Researcher: What surface does this antibody Fv cover on its target, a DUF924 domain-containing protein from Gammaproteobacteria?

Modeller: A mostly helical face, mixing charged and nonpolar side chains, with a loop at its edge. All structures and binding effects here are computed from modelled interfaces, not measured.

Researcher: The target sequence is MILLDQFTRNIHRNTPKSFAGDAQALALALQAVDSGADRQLPEVARVFMYLPLEHAEDPAMQQRSVAAFEALLESTTDAELRDYLAGTLDYAHRHQAVIARFCRFPHRNHILGRASTAEEAEYLAQPGSGF

The starting design is VH: EVQLVESGGGVVQPGRSLRLSCAASGFDFSKYSLHWVRQAPGRGLEWVAVILPRSTVTHYVDSVKGRFTISRDNSKNTLYLQMNSLRAEDTAVYFCASSDPLRRNALDYWGQGTLVTVSS VL: DIQMTQSPSSLSASVGDRVTITCRASQSIDDDLNWYQQKPGKAPNLLIFAASSLQSGVPSRFSGSGSGTEFTLTISSLQPEDFAAYYCLQYINFRGTFGQGTRLEIK

Backbone model:
């Protein structure tokens, strides 16, 4: 499906200019989820489709992300694929927890030119705070 | 202050059922995964089951699959373990615990446990 | 499922000693390993998460190291309150496995 191909190209960028393109990727992800088009995709493609939700600094998008990854895991029967998808759901929960606490991703502060709060700096000292 | 308090343990015969409860307070219960961990007398810890925040995803240790059901009621801040077809080897202290996504899903808060004894 | 092999199973030591407890995973778990202390009749307490990160309130004499398949908990100078059972836990893909435990006894 051409939607998957467009989506994959958009989410592989990782520069400050790419964050503007992330808004387009988020809009495409929401359109796919809202229309049900995501459910026609293979499981790994659905993981990539949902990443813009997981990466959004928005509690509502984080809730959508966790719900999407939960549904994907629940609908999958292959044991090895379920193990992979359980890992993706775990990362979705970790992202949601960060947004619930800080309302943004502190690991992006440096690249976005944002000053970290004392609480964020303490969190950033942990291993894995950047995912 | 975070508290997890288990209840519902007791002495039951093999093949019978028992339901454990874990009452939680002091944190946003609906945001966390909850676990049951058991410890047979004089033995080590064994992870038993987990339920994710939305109550739709659960996982179990193989020895209890099909017999035990973990569930949660977020409106009551309560975790449950329904234990059916109990066996002598299920005899243990049962702890509930929460996992912290910000600390790599570590089990950071624990109840004090409730004893289940399965014997004739 | 991932097996966790903990050694030694028991250890006798004196106050002031340096002790080391190891866990091996049957496959790589990166740094997703936690260490717990359990005193008799009590619930476990988290000591270390992410292999090496010290939980708030845990004394600095405790340290953890390792990644992949081999992990170590070290107590640099034993205190009387450190005589307890110690467990490692991996929790990958929502399936947890504890090591068999190490009983640390006073000599």
């Amino acid at each position: 499906m051409i939607l998957l191909d467009q989506f994959t190209r958009n989410i592989h960028r990782n520069t400050p200019k790419s964050f503007a393109g992330d808004a387009q990727a988020l809009a495409l992800a929401l359109q796919a989820v809202d229309s049900g088009a995501d459910r026609q995709l293979p499981e790994v493609a659905r993981v990539f489709m949902y990443l813009p939700l997981e990466h959004a600094e928005d509690p509502a998008m984080q809730q959508r992300s966790v719900a999407a990854f939960e549904a994907l895991l629940e609908s999958t029967t292959d044991a090895e694929l379920r193990d992979y998808l359980a890992g993706t759901l775990d990362y979705a929960h970790r992202h949601q927890a960060v947004i619930a606490r800080f309302c943004r991703f502190p690991h992006r502060n440096h690249i976005l030119g944002r000053a970290s709060t004392a609480e964020e700096a303490e969190y950033l000292a942990q291993p894995g705070s950047g995912f | 202050e975070v508290q997890l308090v288990e209840s519902g343990g007791g002495v039951v015969q093999p093949g019978r059922s028992l339901r454990l409860s874990c009452a939680a307070s002091g944190f946003d219960f609906s945001k966390y995964s909850l676990h049951w961990v058991r410890q047979a007398p004089g033995r080590g810890l064994e992870w038993v089951a987990v339920i994710l925040p939305r109550s739709t995803v659960t996982h179990y240790v193989d020895s209890v699959k099909g017999r035990f059901t973990i569930s949660r009621d977020n409106s009551k801040n309560t975790l449950y373990l329904q234990m059916n077809s109990l066996r002598a080897e299920d005899t243990a202290v049962y702890f509930c615990a929460s996992s912290d996504p910000l600390r790599r899903n570590a089990l950071d808060y624990w109840g004090q446990g409730t004893l289940v004894t399965v014997s004739s | 499922d991932i097996q966790m092999t903990q050694s030694p199973s028991s250890l006798s030591a004196s106050v002031g000693d340096r002790v080391t407890i190891t866990c091996r995973a049957s496959q790589s778990i990166d740094d997703d390993l936690n260490w717990y202390q359990q005193k008799p009749g009590k619930a476990p307490n988290l000591l270390i998460f992410a292999a090496s990160s010290l939980q708030s309130g845990v004394p600095s004499r405790f340290s953890g190291s390792g990644s992949g398949t081999e992990f170590t908990l070290t107590i640099s100078s034993l205190q009387p309150e450190d005589f307890a059972a110690y467990y490692c836990l991996q929790y990958i893909n929502f399936r947890g496995t504890f090591g068999q435990g190490t009983r640390l006894e006073i000599k």

Modeller: Numbering runs sequentially along each chain. Binder residues are marked heavy or light, and the rest are the target's. Each design builds on the best so far, the template.

Researcher: Heavy V57, in CDR-H2, rests against E70 and E74. Is V57W bad news for predicted binding?

Modeller: No, it rises sharply, and this becomes the template. The pose shifts, setting the tryptophan against L73, R82 and A86, while light R95 gains a salt bridge to D83 and light D32 loses one to R94. The broad ring probably suits that largely nonpolar patch, though the shift may contribute too.

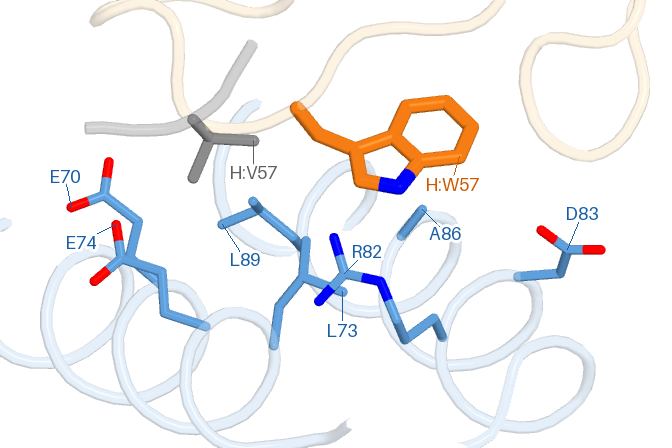
Heavy V57W near L73, R82 and A86, with the old side chain gray, the new one orange and target residues blue. These views use one predicted model apiece and draw its polar contacts as dashes; a bond that most other predictions lack is treated as absent in the text.

Researcher: In CDR-H3, heavy N105 hydrogen-bonds to D90 and heavy A106 has no steady contact; light F94, in CDR-L3, touches A86 and D90. Is heavy N105W with heavy A106T and light F94L an upgrade?

Modeller: Yes, a large predicted upgrade, and all three carry forward. Heavy W105 keeps the hydrogen bond and adds packing against Y91 and R94. Light L94 has the same partners as before, and heavy T106 still has none. Tryptophan offers both a donor and a wide face, a plausible explanation, but no replacement is isolated.

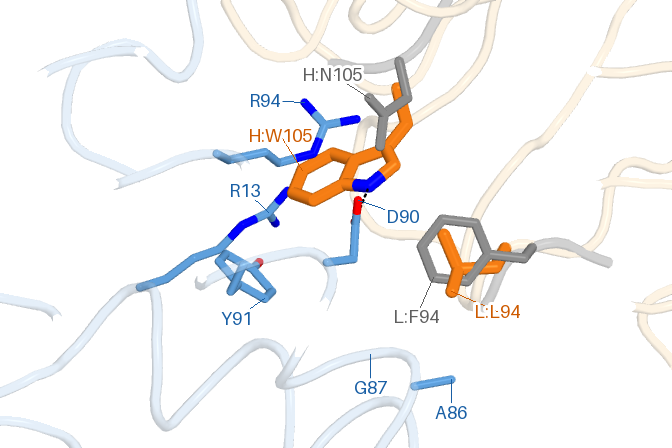
Heavy N105W and light F94L with A86, D90, Y91 and R94.

Researcher: Heavy R54 forms a salt bridge with E70. Is the R54Y design a stronger or weaker binder than the template?

Modeller: Weaker, by prediction. The tyrosine lies against Q96, A97 and A100 instead, which apparently does not repay the lost charge pairing.

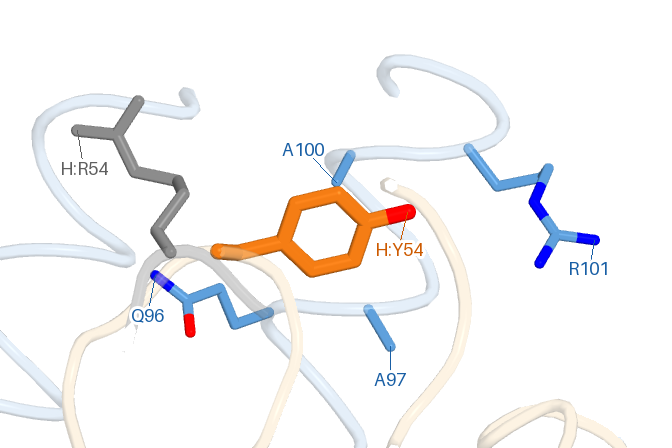
Heavy R54Y with Q96, A97 and A100.

Researcher: Heavy S33, in CDR-H1, only grazes D90. Is S33P bad news?

Modeller: Yes, predicted binding suffers badly. Proline grazes D90 too, so the contacts don't explain it. Its rigid ring might disturb the binder's backbone.

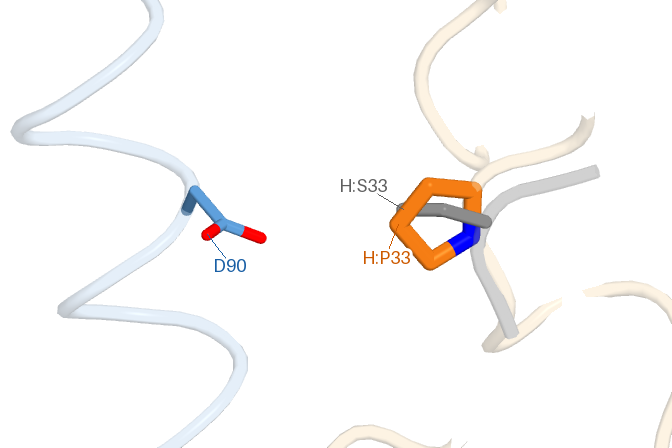
Heavy S33P beside D90.

Researcher: Heavy T56 sits against E70 and L89. Is T56F an upgrade?

Modeller: No, a steep computed downgrade. The phenylalanine finds no steady partner, heavy R54 loses its salt bridge to E70, and heavy P101 leaves R94. The ring is probably too bulky here.

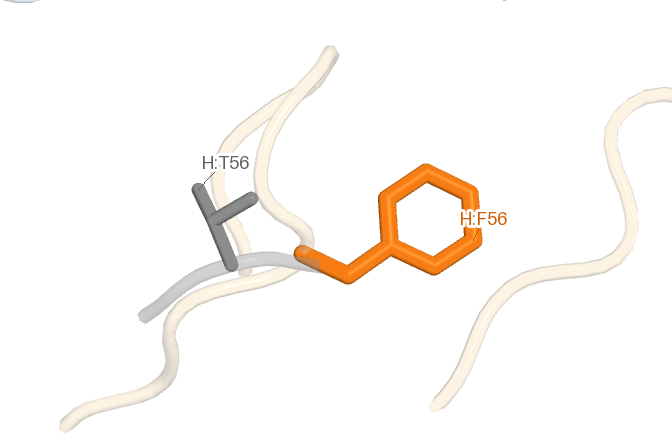
Heavy T56F, with no target residue close enough to be drawn.

Researcher: Heavy P53 touches H93, heavy R103 has a backbone hydrogen bond with R94, and light R95 pairs with D83. Stronger or weaker with heavy P53K, heavy R103Y and light R95T?

Modeller: Much weaker in the prediction, with no reliable docking arrangement. Threonine cannot make the D83 salt bridge, but any of the three could be responsible.

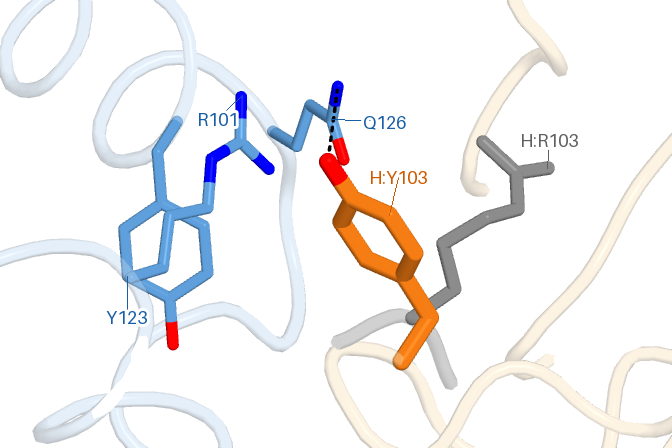
Heavy R103Y with R101, Y123 and Q126.

Researcher: Heavy R104 lies against P127 and G128, close to R13. Is R104Y bad news?

Modeller: No, predicted binding improves, making this the template. Tyrosine keeps the P127 contact, and heavy L102 gains a backbone hydrogen bond to Q126, although light D32 loses a salt bridge to R13. Removing a positive charge beside R13 likely relieves repulsion, and aromatic rings sit well against proline.

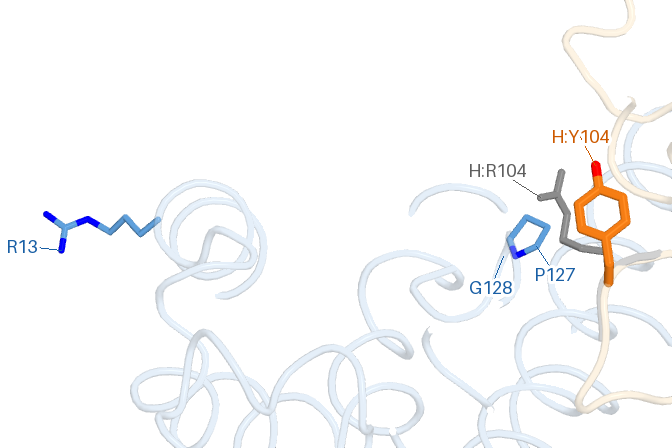
Heavy R104Y with R13, P127 and G128.

Researcher: Light A50, in CDR-L2, also touches P127. Is A50L an upgrade?

Modeller: No, a predicted downgrade. Leucine reaches P127, but heavy Y104 loses its hold there, suggesting that the larger side chain crowds its neighbour.

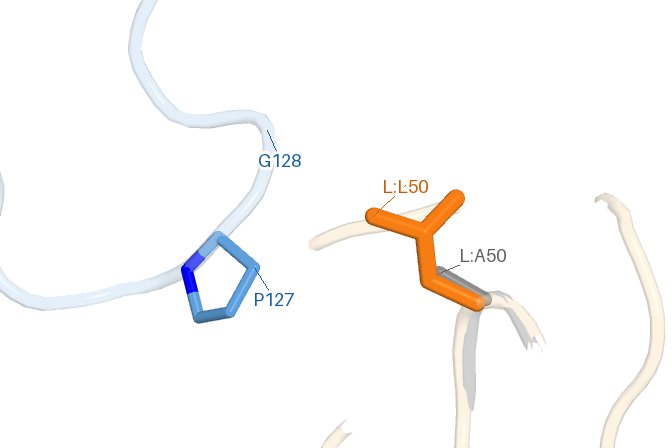
Light A50L with P127 and G128.

Researcher: Heavy S33 skims D90, heavy Y104 touches P127, and light L94 meets A86 and D90. Stronger or weaker with heavy S33Y, heavy Y104R and light L94F?

Modeller: Far weaker, as modelled. Heavy Y33 hydrogen-bonds to D90 and touches H93, and light F94 keeps the same partners. But heavy R104 sits near both R13 and R94, heavy W105 loses Y91, and heavy L102 loses its bond to Q126. Repulsion probably contributes, since arginine alone already fared worse than tyrosine there, but it may not be the whole cause.

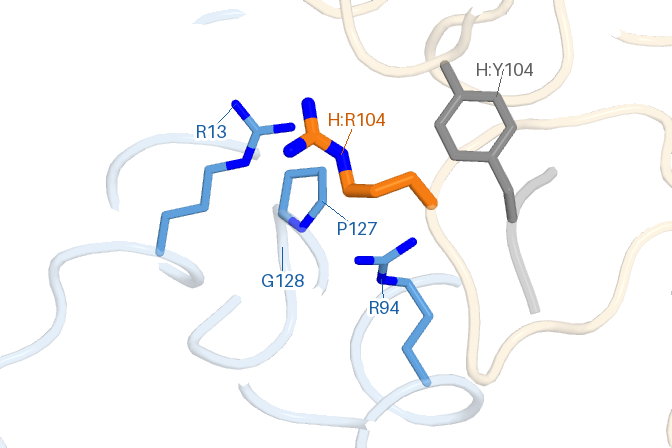
Heavy Y104R with R13, R94, P127 and G128.

Researcher: Heavy L52 touches L89, heavy W105 engages D90, Y91 and R94, and light R95 pairs with D83. Is heavy L52W with heavy W105Q and light R95Y bad news?

Modeller: Yes, predicted binding falls a long way, and the placement becomes uncertain. Added bulk near L89, the missing ring at Y91 and the lost charge at D83 are all candidates.

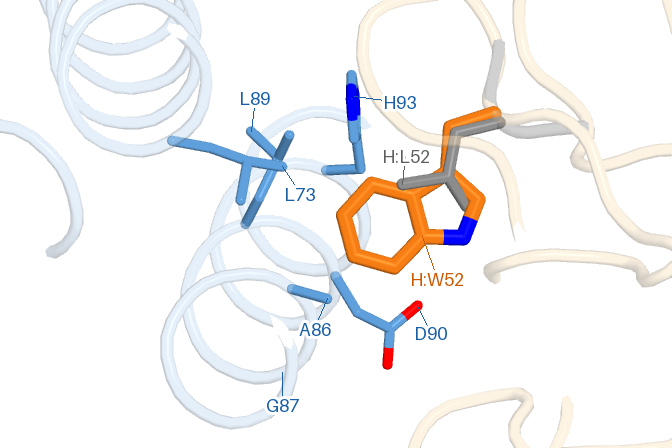
Heavy L52W with L73, A86, L89 and H93.

Researcher: Heavy L102 nestles against A97, V98 and R101, with that backbone bond to Q126. Is L102I an upgrade?

Modeller: No, a severe predicted downgrade, leaving no trustworthy pose. Isoleucine is the same size but branches nearer the backbone, so shape seems to matter beyond hydrophobicity.

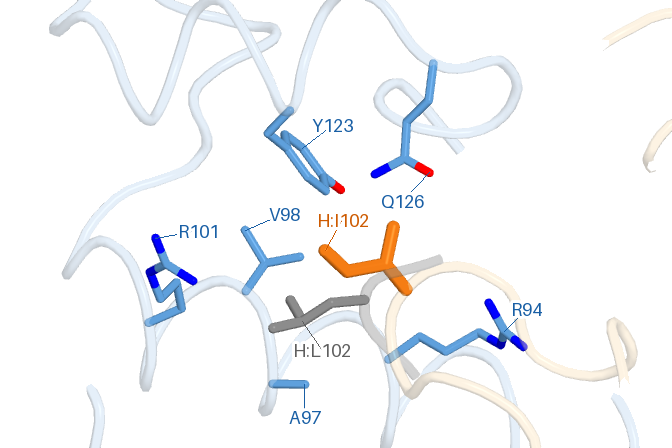
Heavy L102I laid onto the template's pose, with A97, V98, R101 and Q126.

Researcher: Heavy P101 rests on R94 and A97. Stronger or weaker with P101S?

Modeller: Predicted to be much weaker, without a settled binding position. Proline probably supplies both nonpolar packing and a stiffness that shapes CDR-H3, and serine offers little of either.

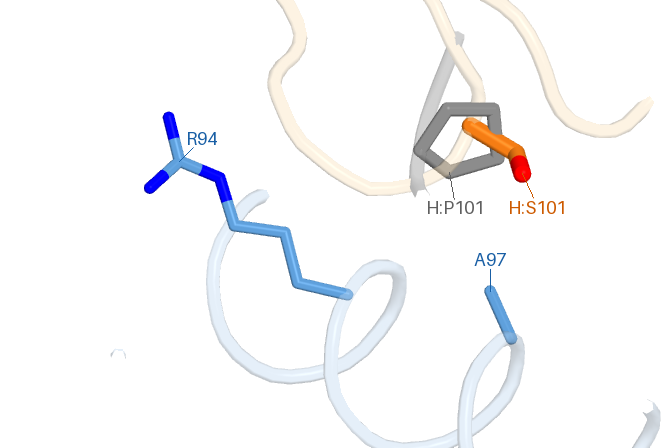
Heavy P101S with R94 and A97.

Researcher: Heavy L52 meets L89, heavy L102 meets A97, V98 and R101, and light A50 meets P127. Is heavy L52V with heavy L102F and light A50N bad news?

Modeller: Yes, computed binding drops heavily, and no dependable complex emerges. That fits the sensitivity already seen at heavy L102 and light A50, without singling out a replacement.

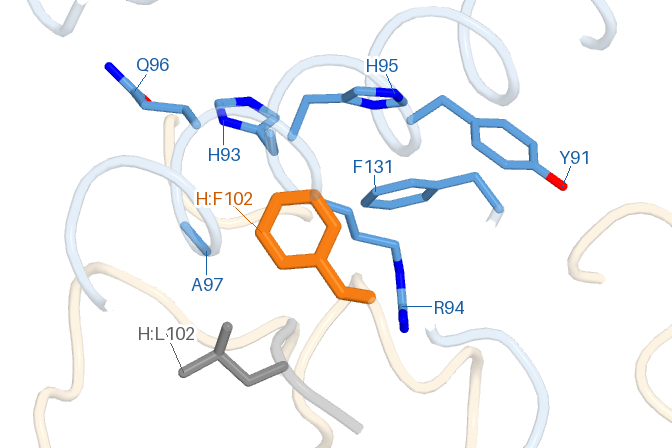
Heavy L102F laid onto the template's pose, with H93, R94 and A97.

Researcher: Heavy P53 contacts H93, light L94 contacts A86 and D90, and light R95 bridges to D83. Is heavy P53V with light L94N and light R95S an upgrade?

Modeller: No, a major predicted downgrade, with the docking unresolved. It gives up a rigid proline, a nonpolar side chain and a charge together, so their costs can't be separated.

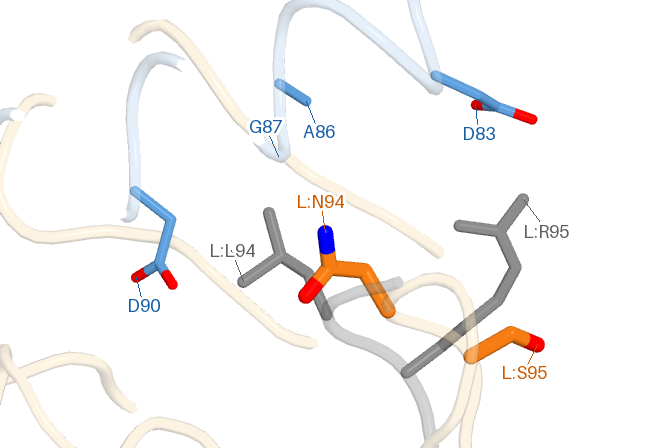
Light L94N and R95S laid onto the template's pose, with D83, A86 and D90.

Researcher: Heavy P101 lies on R94 and A97, while heavy Y104 and the framework residue light F49 both touch P127. Stronger or weaker with heavy P101G, heavy Y104W and light F49W?

Modeller: Far weaker by prediction, and the pose is in doubt. Losing the proline could suffice, as it did with serine, so this says little about either tryptophan.

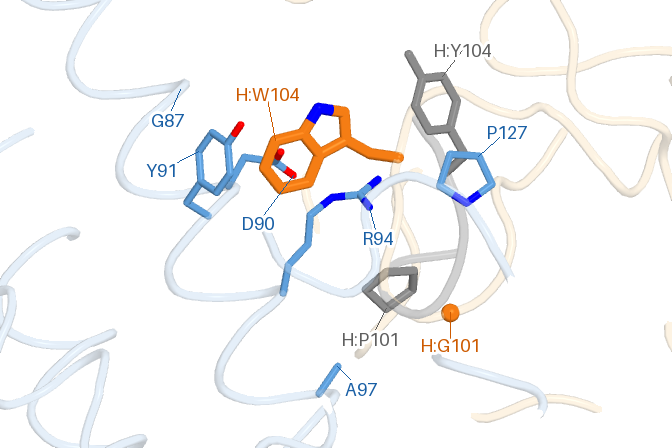
Heavy Y104W and P101G laid onto the template's pose, with R94, A97 and P127.

Researcher: Which design comes out best overall?

Modeller: The one carrying heavy V57W, R104Y, N105W and A106T with light F94L. Its modelled interface is confident, and it is predicted to bind far better than the start.

Its sequence is VH: EVQLVESGGGVVQPGRSLRLSCAASGFDFSKYSLHWVRQAPGRGLEWVAVILPRSTWTHYVDSVKGRFTISRDNSKNTLYLQMNSLRAEDTAVYFCASSDPLRYWTLDYWGQGTLVTVSS VL: DIQMTQSPSSLSASVGDRVTITCRASQSIDDDLNWYQQKPGKAPNLLIFAASSLQSGVPSRFSGSGSGTEFTLTISSLQPEDFAAYYCLQYINLRGTFGQGTRLEIK

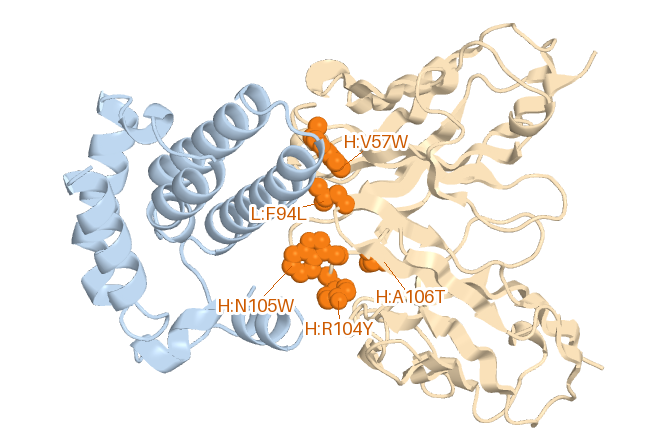
The final complex, with the target pale blue, the binder pale orange and side chains that differ from the start as orange spheres.

Researcher: So what does this target want from a binder?

Modeller: The predictions favor aromatic rings in particular places: tryptophan at heavy 57 over L73 and A86, and tyrosine at heavy 104 against P127. With less certainty, since they arrive together, they favor tryptophan at heavy 105 for D90, Y91 and R94, and leucine at light 94 by A86.

They also favor keeping heavy P101 and L102 fitted around A97, compact residues at heavy 56 and light 50, and heavy R54 opposite E70. Light R95 opposite D83, heavy L52 on L89 and heavy P53 on H93 look worth retaining, though they change only in combinations.

They disfavor positive charge at heavy 104 near R13, proline at heavy 33, bulk that disturbs neighbouring contacts, and even a conservative replacement at heavy 102.